Substitutions in a minibinder against a Streptomyces anti-sigma factor antagonist

The starting design is a helical minibinder of 71 residues, modeled against an anti-sigma factor antagonist from Streptomyces, or possibly one domain of it.

Target: MTSLFHLCTACPHTHVSRDVRDGLTVVRIRGEVDIATAPEIQARLDEATRPTVPRVLIDLTDVDFMDCSGLRLLVRAERRVRERSGELRLLFHQPAIHKLLRAGGLAARFRTAAPPLERSP

Starting design: PSEIARFRAGGLSRRELRALPHVLARAYKRGEITEAEAREVVREVRPPYFQGGPRDFEDLVDNTVAFVVNA

Co-folded model of the target and the binder:
């Protein structure tokens, strides 16, 4: 049995979407954030942070994997927002992302958002 | 050969690039490398697909080394 499983493990998997509501730009990242996926994610974050006084939420709740390449992307986006006197928030729940931010010395660098609570019917 | 020697040899897969900070953190915690040696390895591993200027590359290096010493 030849392992076809090994043929798929190196494929990049990411999906980035952008939605603007009431002046808030939500950039949703799904899948994996690493060196292979970073260029597309960087392009989308650069677009989101180009306006004057940008207001951006980076939604990481569907990210399956993130490494130091992801930290660099977040630092770049935060710097661009700060330079334009905007606001940037991160949305995530994964303990691994908390740990990564802490280890990278960035725990206080980013403002976070709580996930919205489910509304009563 | 040491786990770090593989990373210096080049031709790293995506999986190996993901593993590098963890391998360095383990070696650092065991006292097998210094922070300066970890930084040298990270600088030598030029990842494919990197986009950005020198500042963006230095941020990648700095964030990775911070992870290594604090993980």
């Amino acid at each position: 049995m030849t392992s076809l499983f090994h043929l798929c493990t190196a494929c990049p998997h990411t999906h980035v979407s952008r939605d603007v509501r009431d002046g808030l730009t939500v950039v949703r990242i799904r899948g994996e954030v690493d060196i292979a996926t970073a260029p597309e994610i960087q392009a989308r974050l650069d677009e989101a942070t180009r306006p004057t006084v940008p207001r951006v939420l980076i939604d990481l709740t569907d990210v399956d994997f993130m490494d130091c390449s992801g930290l660099r992307l977040l630092v770049r986006a935060e710097r661009r927002v700060r330079e334009r006197s905007g606001e940037l928030r991160l949305l995530f729940h994964q303990p691994a992302i908390h740990k990564l931010l802490r280890a990278g010395g960035l725990a206080a660098r980013f403002r976070t958002a709580a996930p919205p609570l489910e509304r009563s019917p | 050969p040491s786990e770090i020697a593989r990373f210096r040899a080049g031709g790293l897969s995506r999986r190996e690039l993901r593993a590098l900070p963890h391998v360095l953190a383990r070696a650092y915690k065991r006292g097998e490398i210094t922070e300066a040696e970890a930084r040298e390895v990270v600088r030598e591993v030029r990842p494919p697909y990197f986009q950005g200027g020198p500042r963006d590359f230095e941020d990648l290096v700095d964030n990775t080394v911070a992870f290594v010493v604090n993980a």

The binder's helix 2 presents R14 and R18 to the target's acidic E32 and D34. Helix 3 and the following loop touch target I35, A36, P39 and R72. Helix 4 sets aspartates against target R72, R76 and R79, then runs over a largely nonpolar surface that includes C68, L71, L100 and A103.

All structures and effects on binding described here are computed, and none has been tested by experiment. Each design makes one substitution in the binder and is compared with the template, the best design up to that point.

1. P47D, in helix 3, is expected to hurt substantially. The proline packs against target I35, whereas the aspartate variant has no dependable pose. A carboxylate is probably ill suited to a spot beside this nonpolar side chain and near the target's acidic D34.

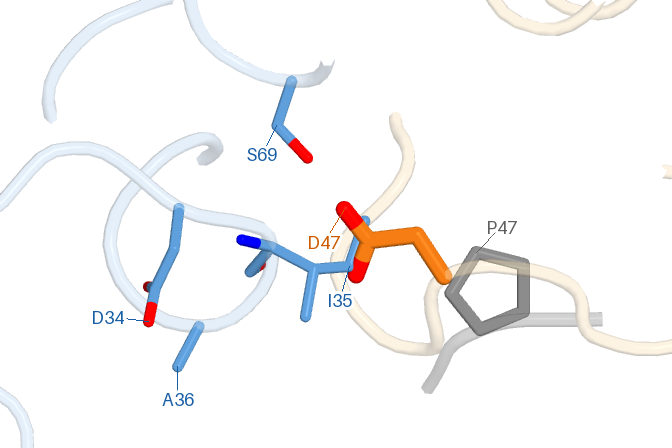
P47D overlaid on the template's pose near target D34, I35 and A36, with the old side chain gray, the new one orange and target residues blue. Each close-up shows one of several predicted models, with close polar atoms joined by dashes; only those that persist from model to model count as bonds in the text.

2. With D59N, in helix 4, predicted binding is much weaker. The aspartate rests on target V75 and forms a salt bridge with R79, and the variant cannot be placed reliably. Asparagine is nearly the same size but neutral, which suggests that the charge matters.

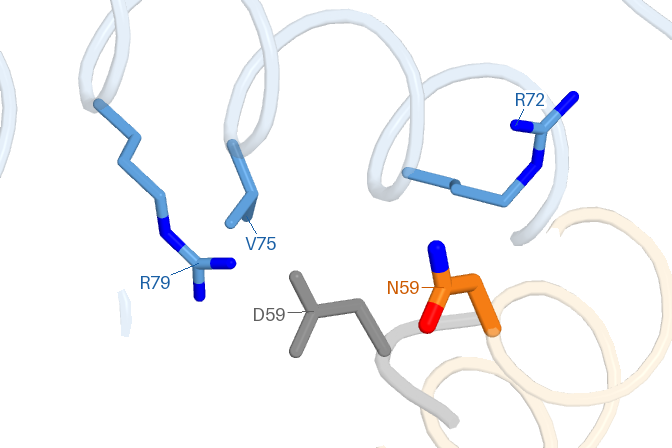
D59N with target R72, V75 and R79.

3. D56Q, a turn earlier in helix 4, also gives far weaker predicted binding. D56 pairs with target R72, R76 and R79, and with glutamine the binder's position becomes uncertain. A neutral amide can hydrogen-bond to arginine but cannot offset such concentrated positive charge.

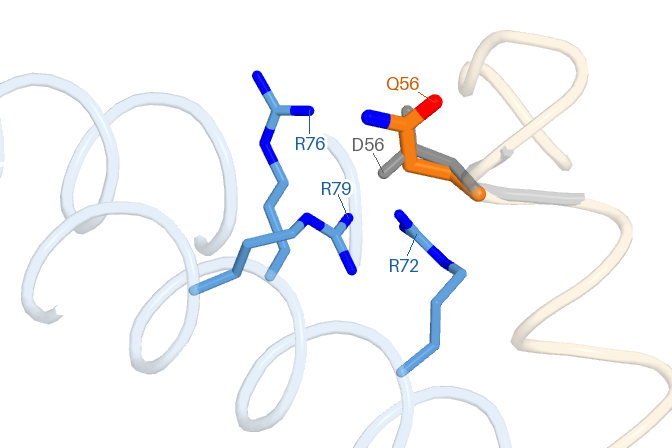
D56Q overlaid on the template's pose, with target R72, R76 and R79.

4. N70L, at the end of helix 4, is expected to hurt badly. The asparagine lies against target A103 and hydrogen-bonds to its backbone. Leucine's side chain cannot make that bond, which may be why no convincing complex emerges.

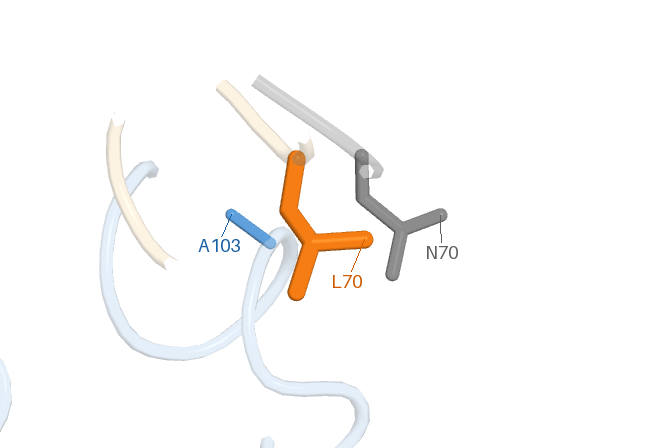
N70L beside target A103.

5. Predicted binding is much weaker with R14K, in helix 2. The arginine forms salt bridges with target E32 and D34, hydrogen-bonds to the backbone of A10 and C11, and packs on A36. The lysine variant lacks a reliable pose despite keeping the charge, so arginine's reach and broad, hydrogen-bonding guanidinium group appear important.

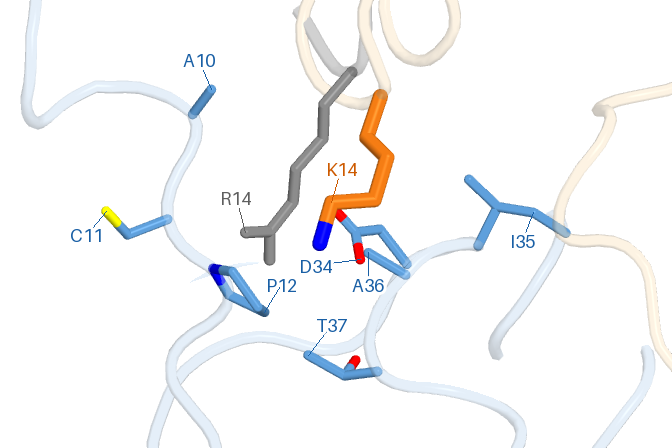
R14K overlaid on the template's pose, with target A10, C11, D34 and A36.

6. R14F is likewise expected to hurt greatly. Phenylalanine might cover target A36, but it offers nothing to the carboxylates and backbone groups that arginine engages. The model finds no clear placement for this binder.

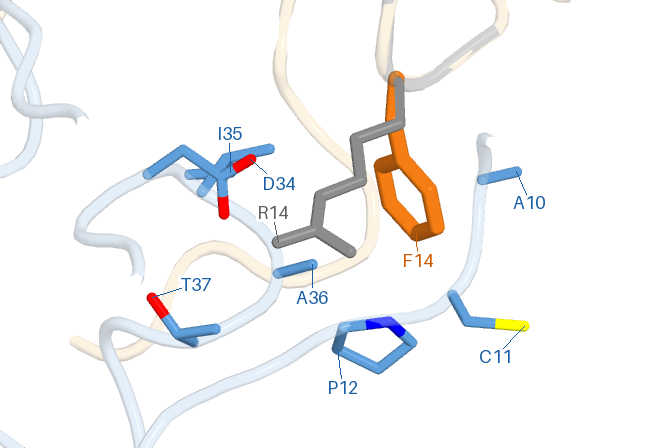
R14F overlaid on the template's pose, near target A10, C11, D34 and A36.

7. V42A, in helix 3, is expected to help. Neither valine nor alanine makes steady contact with the target, and binder R14 loses its hydrogen bond to the backbone of target C11, so the contacts do not explain the gain. An indirect effect through the fold is possible, since alanine favors helices more than valine does. This design becomes the template.

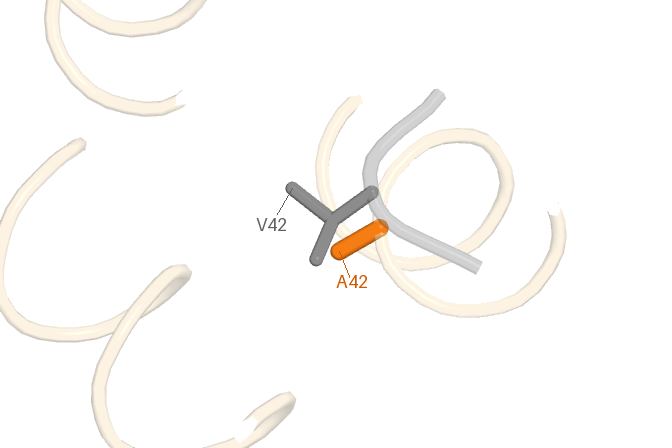
V42A, with no target residue close enough to be drawn.

8. Q51E, in the loop after helix 3, makes predicted binding far weaker. The glutamine packs on target P39, while the glutamate variant has no well-defined pose. The side chains are similar in shape, so the likely cost is a charge placed against a nonpolar ring.

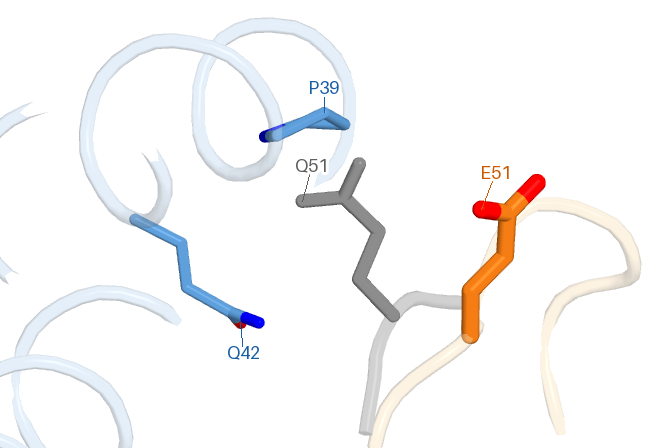
Q51E overlaid on the template's pose, with target P39 and Q42.

9. T64K, in helix 4, is expected to hurt considerably. In the template the threonine only grazes target C68, and with lysine the complex is no longer modeled with confidence. So light a contact is probably a small loss, and the likelier difficulty is fitting a long, charged side chain near target C68 and L100.

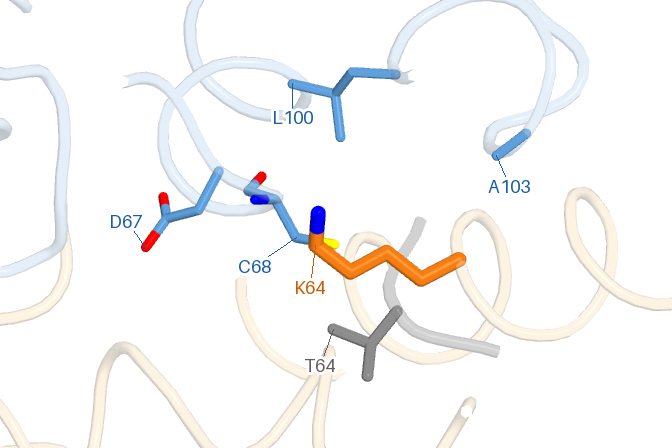
T64K overlaid on the template's pose, with target D67, C68, L100 and A103.

10. For R18Y, in helix 2, predicted binding is much weaker. R18 forms salt bridges with target E32 and D34 and packs against D34 and F65. The tyrosine variant finds no settled position, suggesting that an aromatic ring near F65 cannot make up for the lost charge pairing.

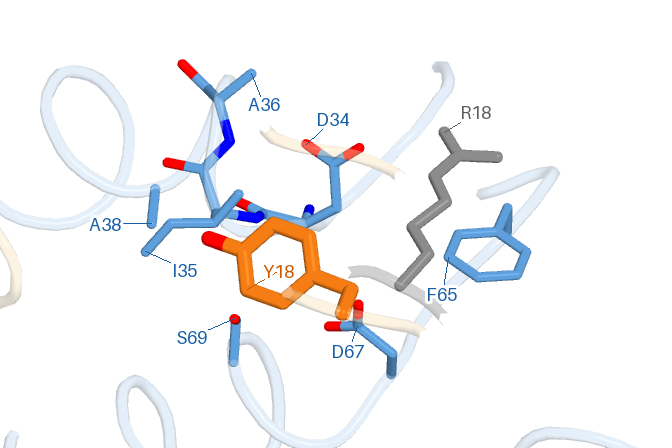
R18Y overlaid on the template's pose, near target D34, I35 and F65.

11. R14K, now made in the template carrying V42A, is again expected to hurt severely. Here the arginine retains its salt bridges to target E32 and D34 and its packing on A36, without the backbone hydrogen bonds. Lysine still yields no trustworthy pose, so those backbone bonds are unlikely to be the whole reason arginine is preferred.

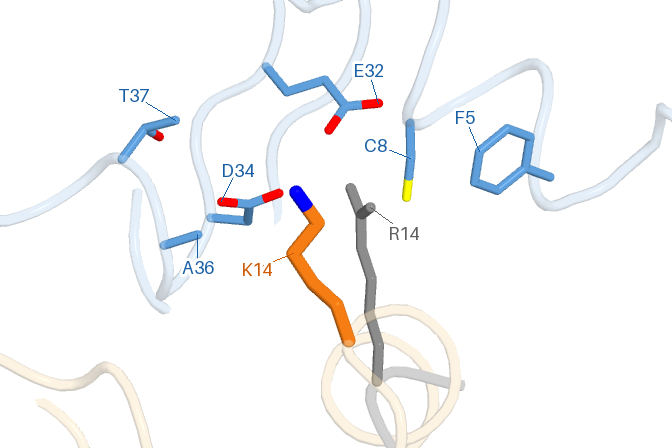
R14K with target E32, D34, A36 and T37.

12. Predicted binding is weaker with F50Y, in the loop after helix 3. The phenylalanine packs against target R72, whereas tyrosine makes only marginal contact with it. The added hydroxyl may shift the ring away from a favorable fit on the arginine.

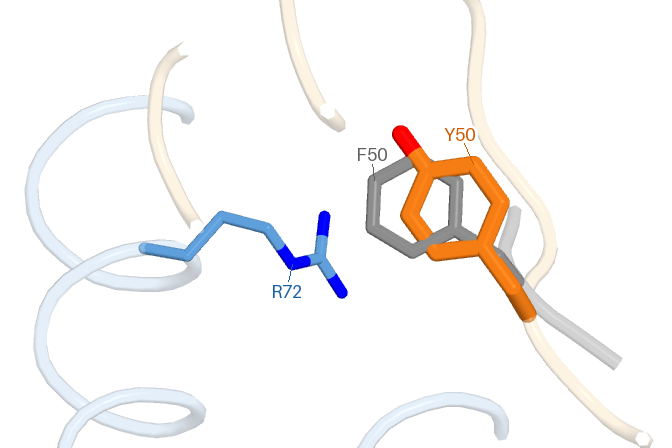
F50Y beside target R72.

13. R14E is expected to hurt a great deal. It replaces the partner of target E32 and D34 with another acid, and the binder's placement becomes unreliable. Repulsion is plausible, although the lysine and phenylalanine variants suggest that losing arginine is damaging enough.

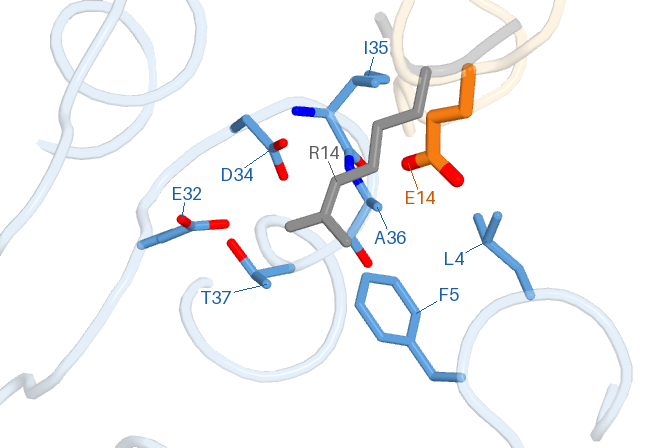
R14E overlaid on the template's pose, with target E32, D34 and A36.

14. P21L, in helix 2, leads to far weaker predicted binding. The proline packs on target C68, and the leucine variant produces no credible complex. Both residues are nonpolar, so leucine may be too bulky here, or proline may be needed to shape the helix.

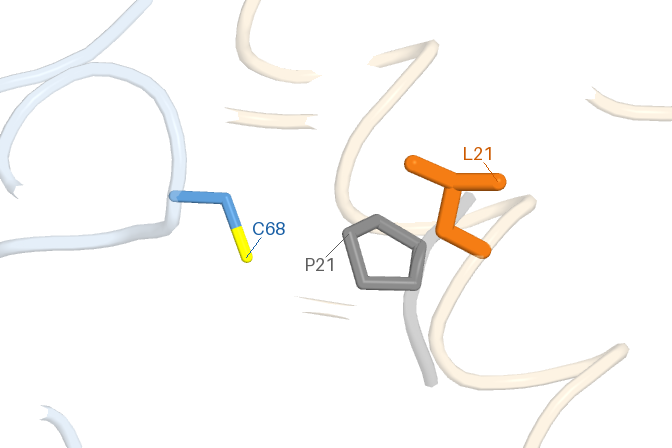
P21L overlaid on the template's pose, beside target C68.

15. R55H, in helix 4, is expected to hurt. The arginine packs against target R79 despite their like charges, while histidine has no lasting contact with the target. Arginines can stack on one another, and that packing seems to be worth more than relief from repulsion.

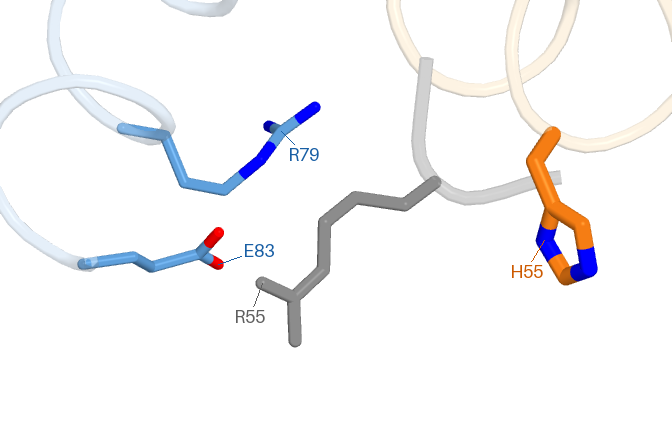
R55H with target R79 and E83.

16. With N63L, in helix 4, predicted binding is much stronger. The asparagine packs only on target L71, while leucine keeps that contact and adds R72, G104 and L106. Replacing a polar amide with a hydrocarbon of similar size probably suits this largely nonpolar patch. The design becomes the template, carrying V42A and N63L.

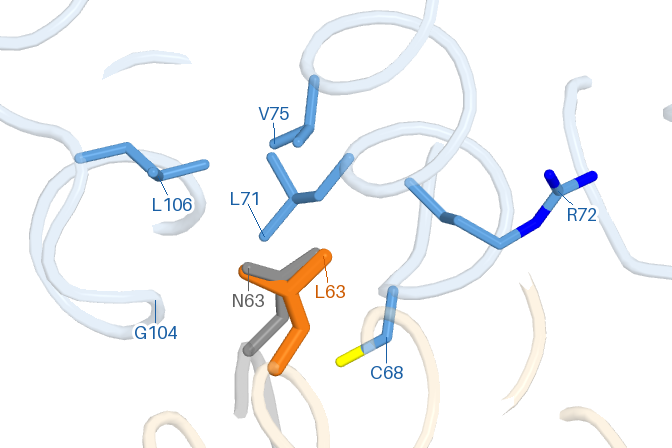
N63L among target L71, R72, G104 and L106.

17. S13P, in the loop before helix 2, is expected to hurt markedly. Neither residue contacts the target steadily, but binder L17 loses its packing on target I35, and binder F67 loses its backbone hydrogen bond with target A103. Proline may alter the start of the helix and thereby shift how the whole binder sits.

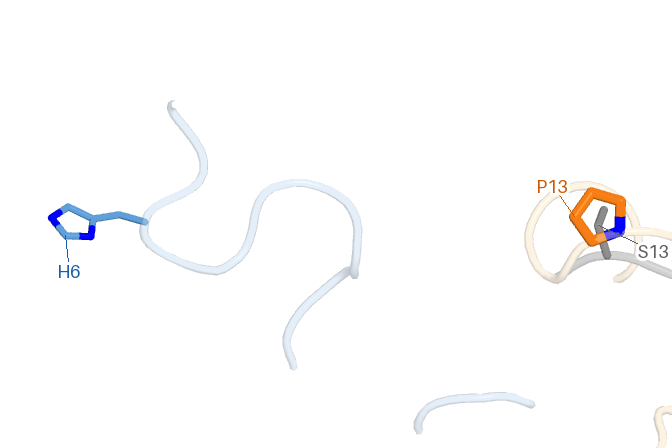
S13P near target H6.

18. D59Y gives much weaker predicted binding. In this template D59 still forms its salt bridge with target R79, and the tyrosine variant cannot be positioned with any certainty. Together with D59N, this points to a need for negative charge that neither an amide nor an aromatic ring meets.

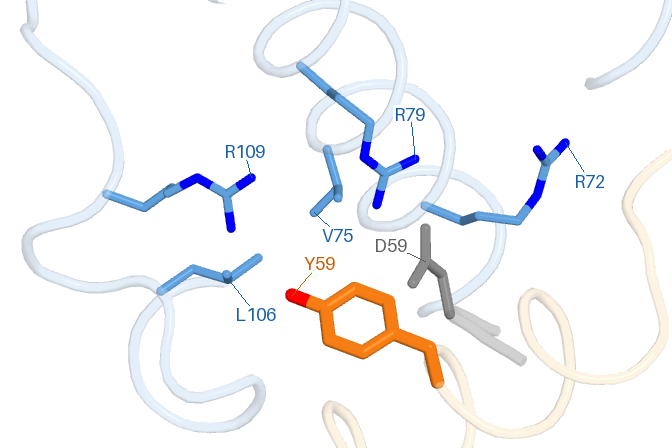
D59Y overlaid on the template's pose, with target R72, V75 and R79.

19. P47A, in helix 3, is expected to help. Alanine gives up the proline's packing on target I35 and makes no steady contact of its own, and binder Q51 loses a backbone hydrogen bond to target Q42. The contacts therefore do not account for the gain. They do suggest that P47D suffered more from adding aspartate than from removing proline, although the templates differ. The substitution is retained.

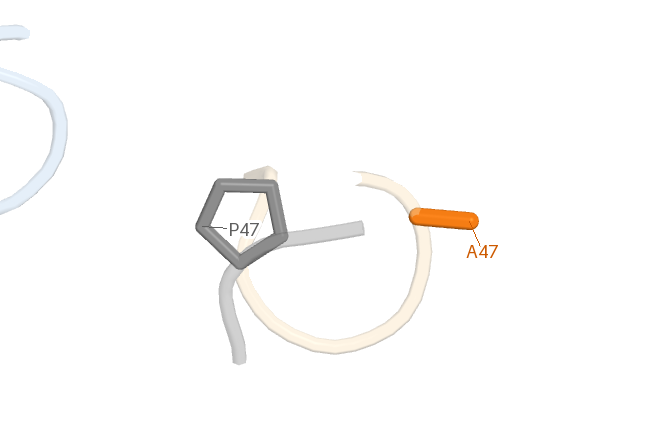
P47A with the previous binder overlaid on the new pose and no target residue close enough to be drawn.

The best design overall is design 19, which combines V42A, P47A and N63L. It has a confidently modeled interface, and its predicted binding is much stronger than that of the starting design.

Final design: PSEIARFRAGGLSRRELRALPHVLARAYKRGEITEAEAREVAREVRAPYFQGGPRDFEDLVDLTVAFVVNA

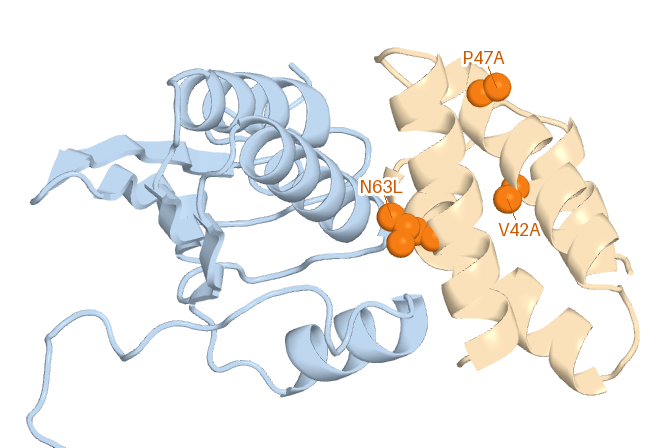
The final complex, with the target pale blue, the binder pale orange and the side chains that differ from the start as orange spheres.

The predictions favor a binder that complements both of the target's charged patches and covers the adjoining nonpolar surface. Target E32 and D34 call for arginine at binder positions 14 and 18, and even lysine is a poor replacement at 14. Target R72, R76 and R79 call for acidic side chains, supplied by binder D56 and D59. Phenylalanine at 50 and arginine at 55 are preferred to the alternatives tried, apparently for their packing against target R72 and R79.

On the nonpolar surface, the models favor leucine at binder position 63, which in the final design packs on target L71, R72 and L106. Binder L17, L60, A66 and F67 add packing, though they were not varied. Position 70 appears to need a side chain that can hydrogen-bond to the backbone of target A103, as asparagine does. Alanine is favored at binder positions 42 and 47 without any steady contact.

The predictions argue against removing the salt bridges and against adding charge beside nonpolar target residues, as with aspartate at binder position 47, glutamate at 51 or lysine at 64. They also disfavor introducing proline at 13 or exchanging the proline at 21 for leucine.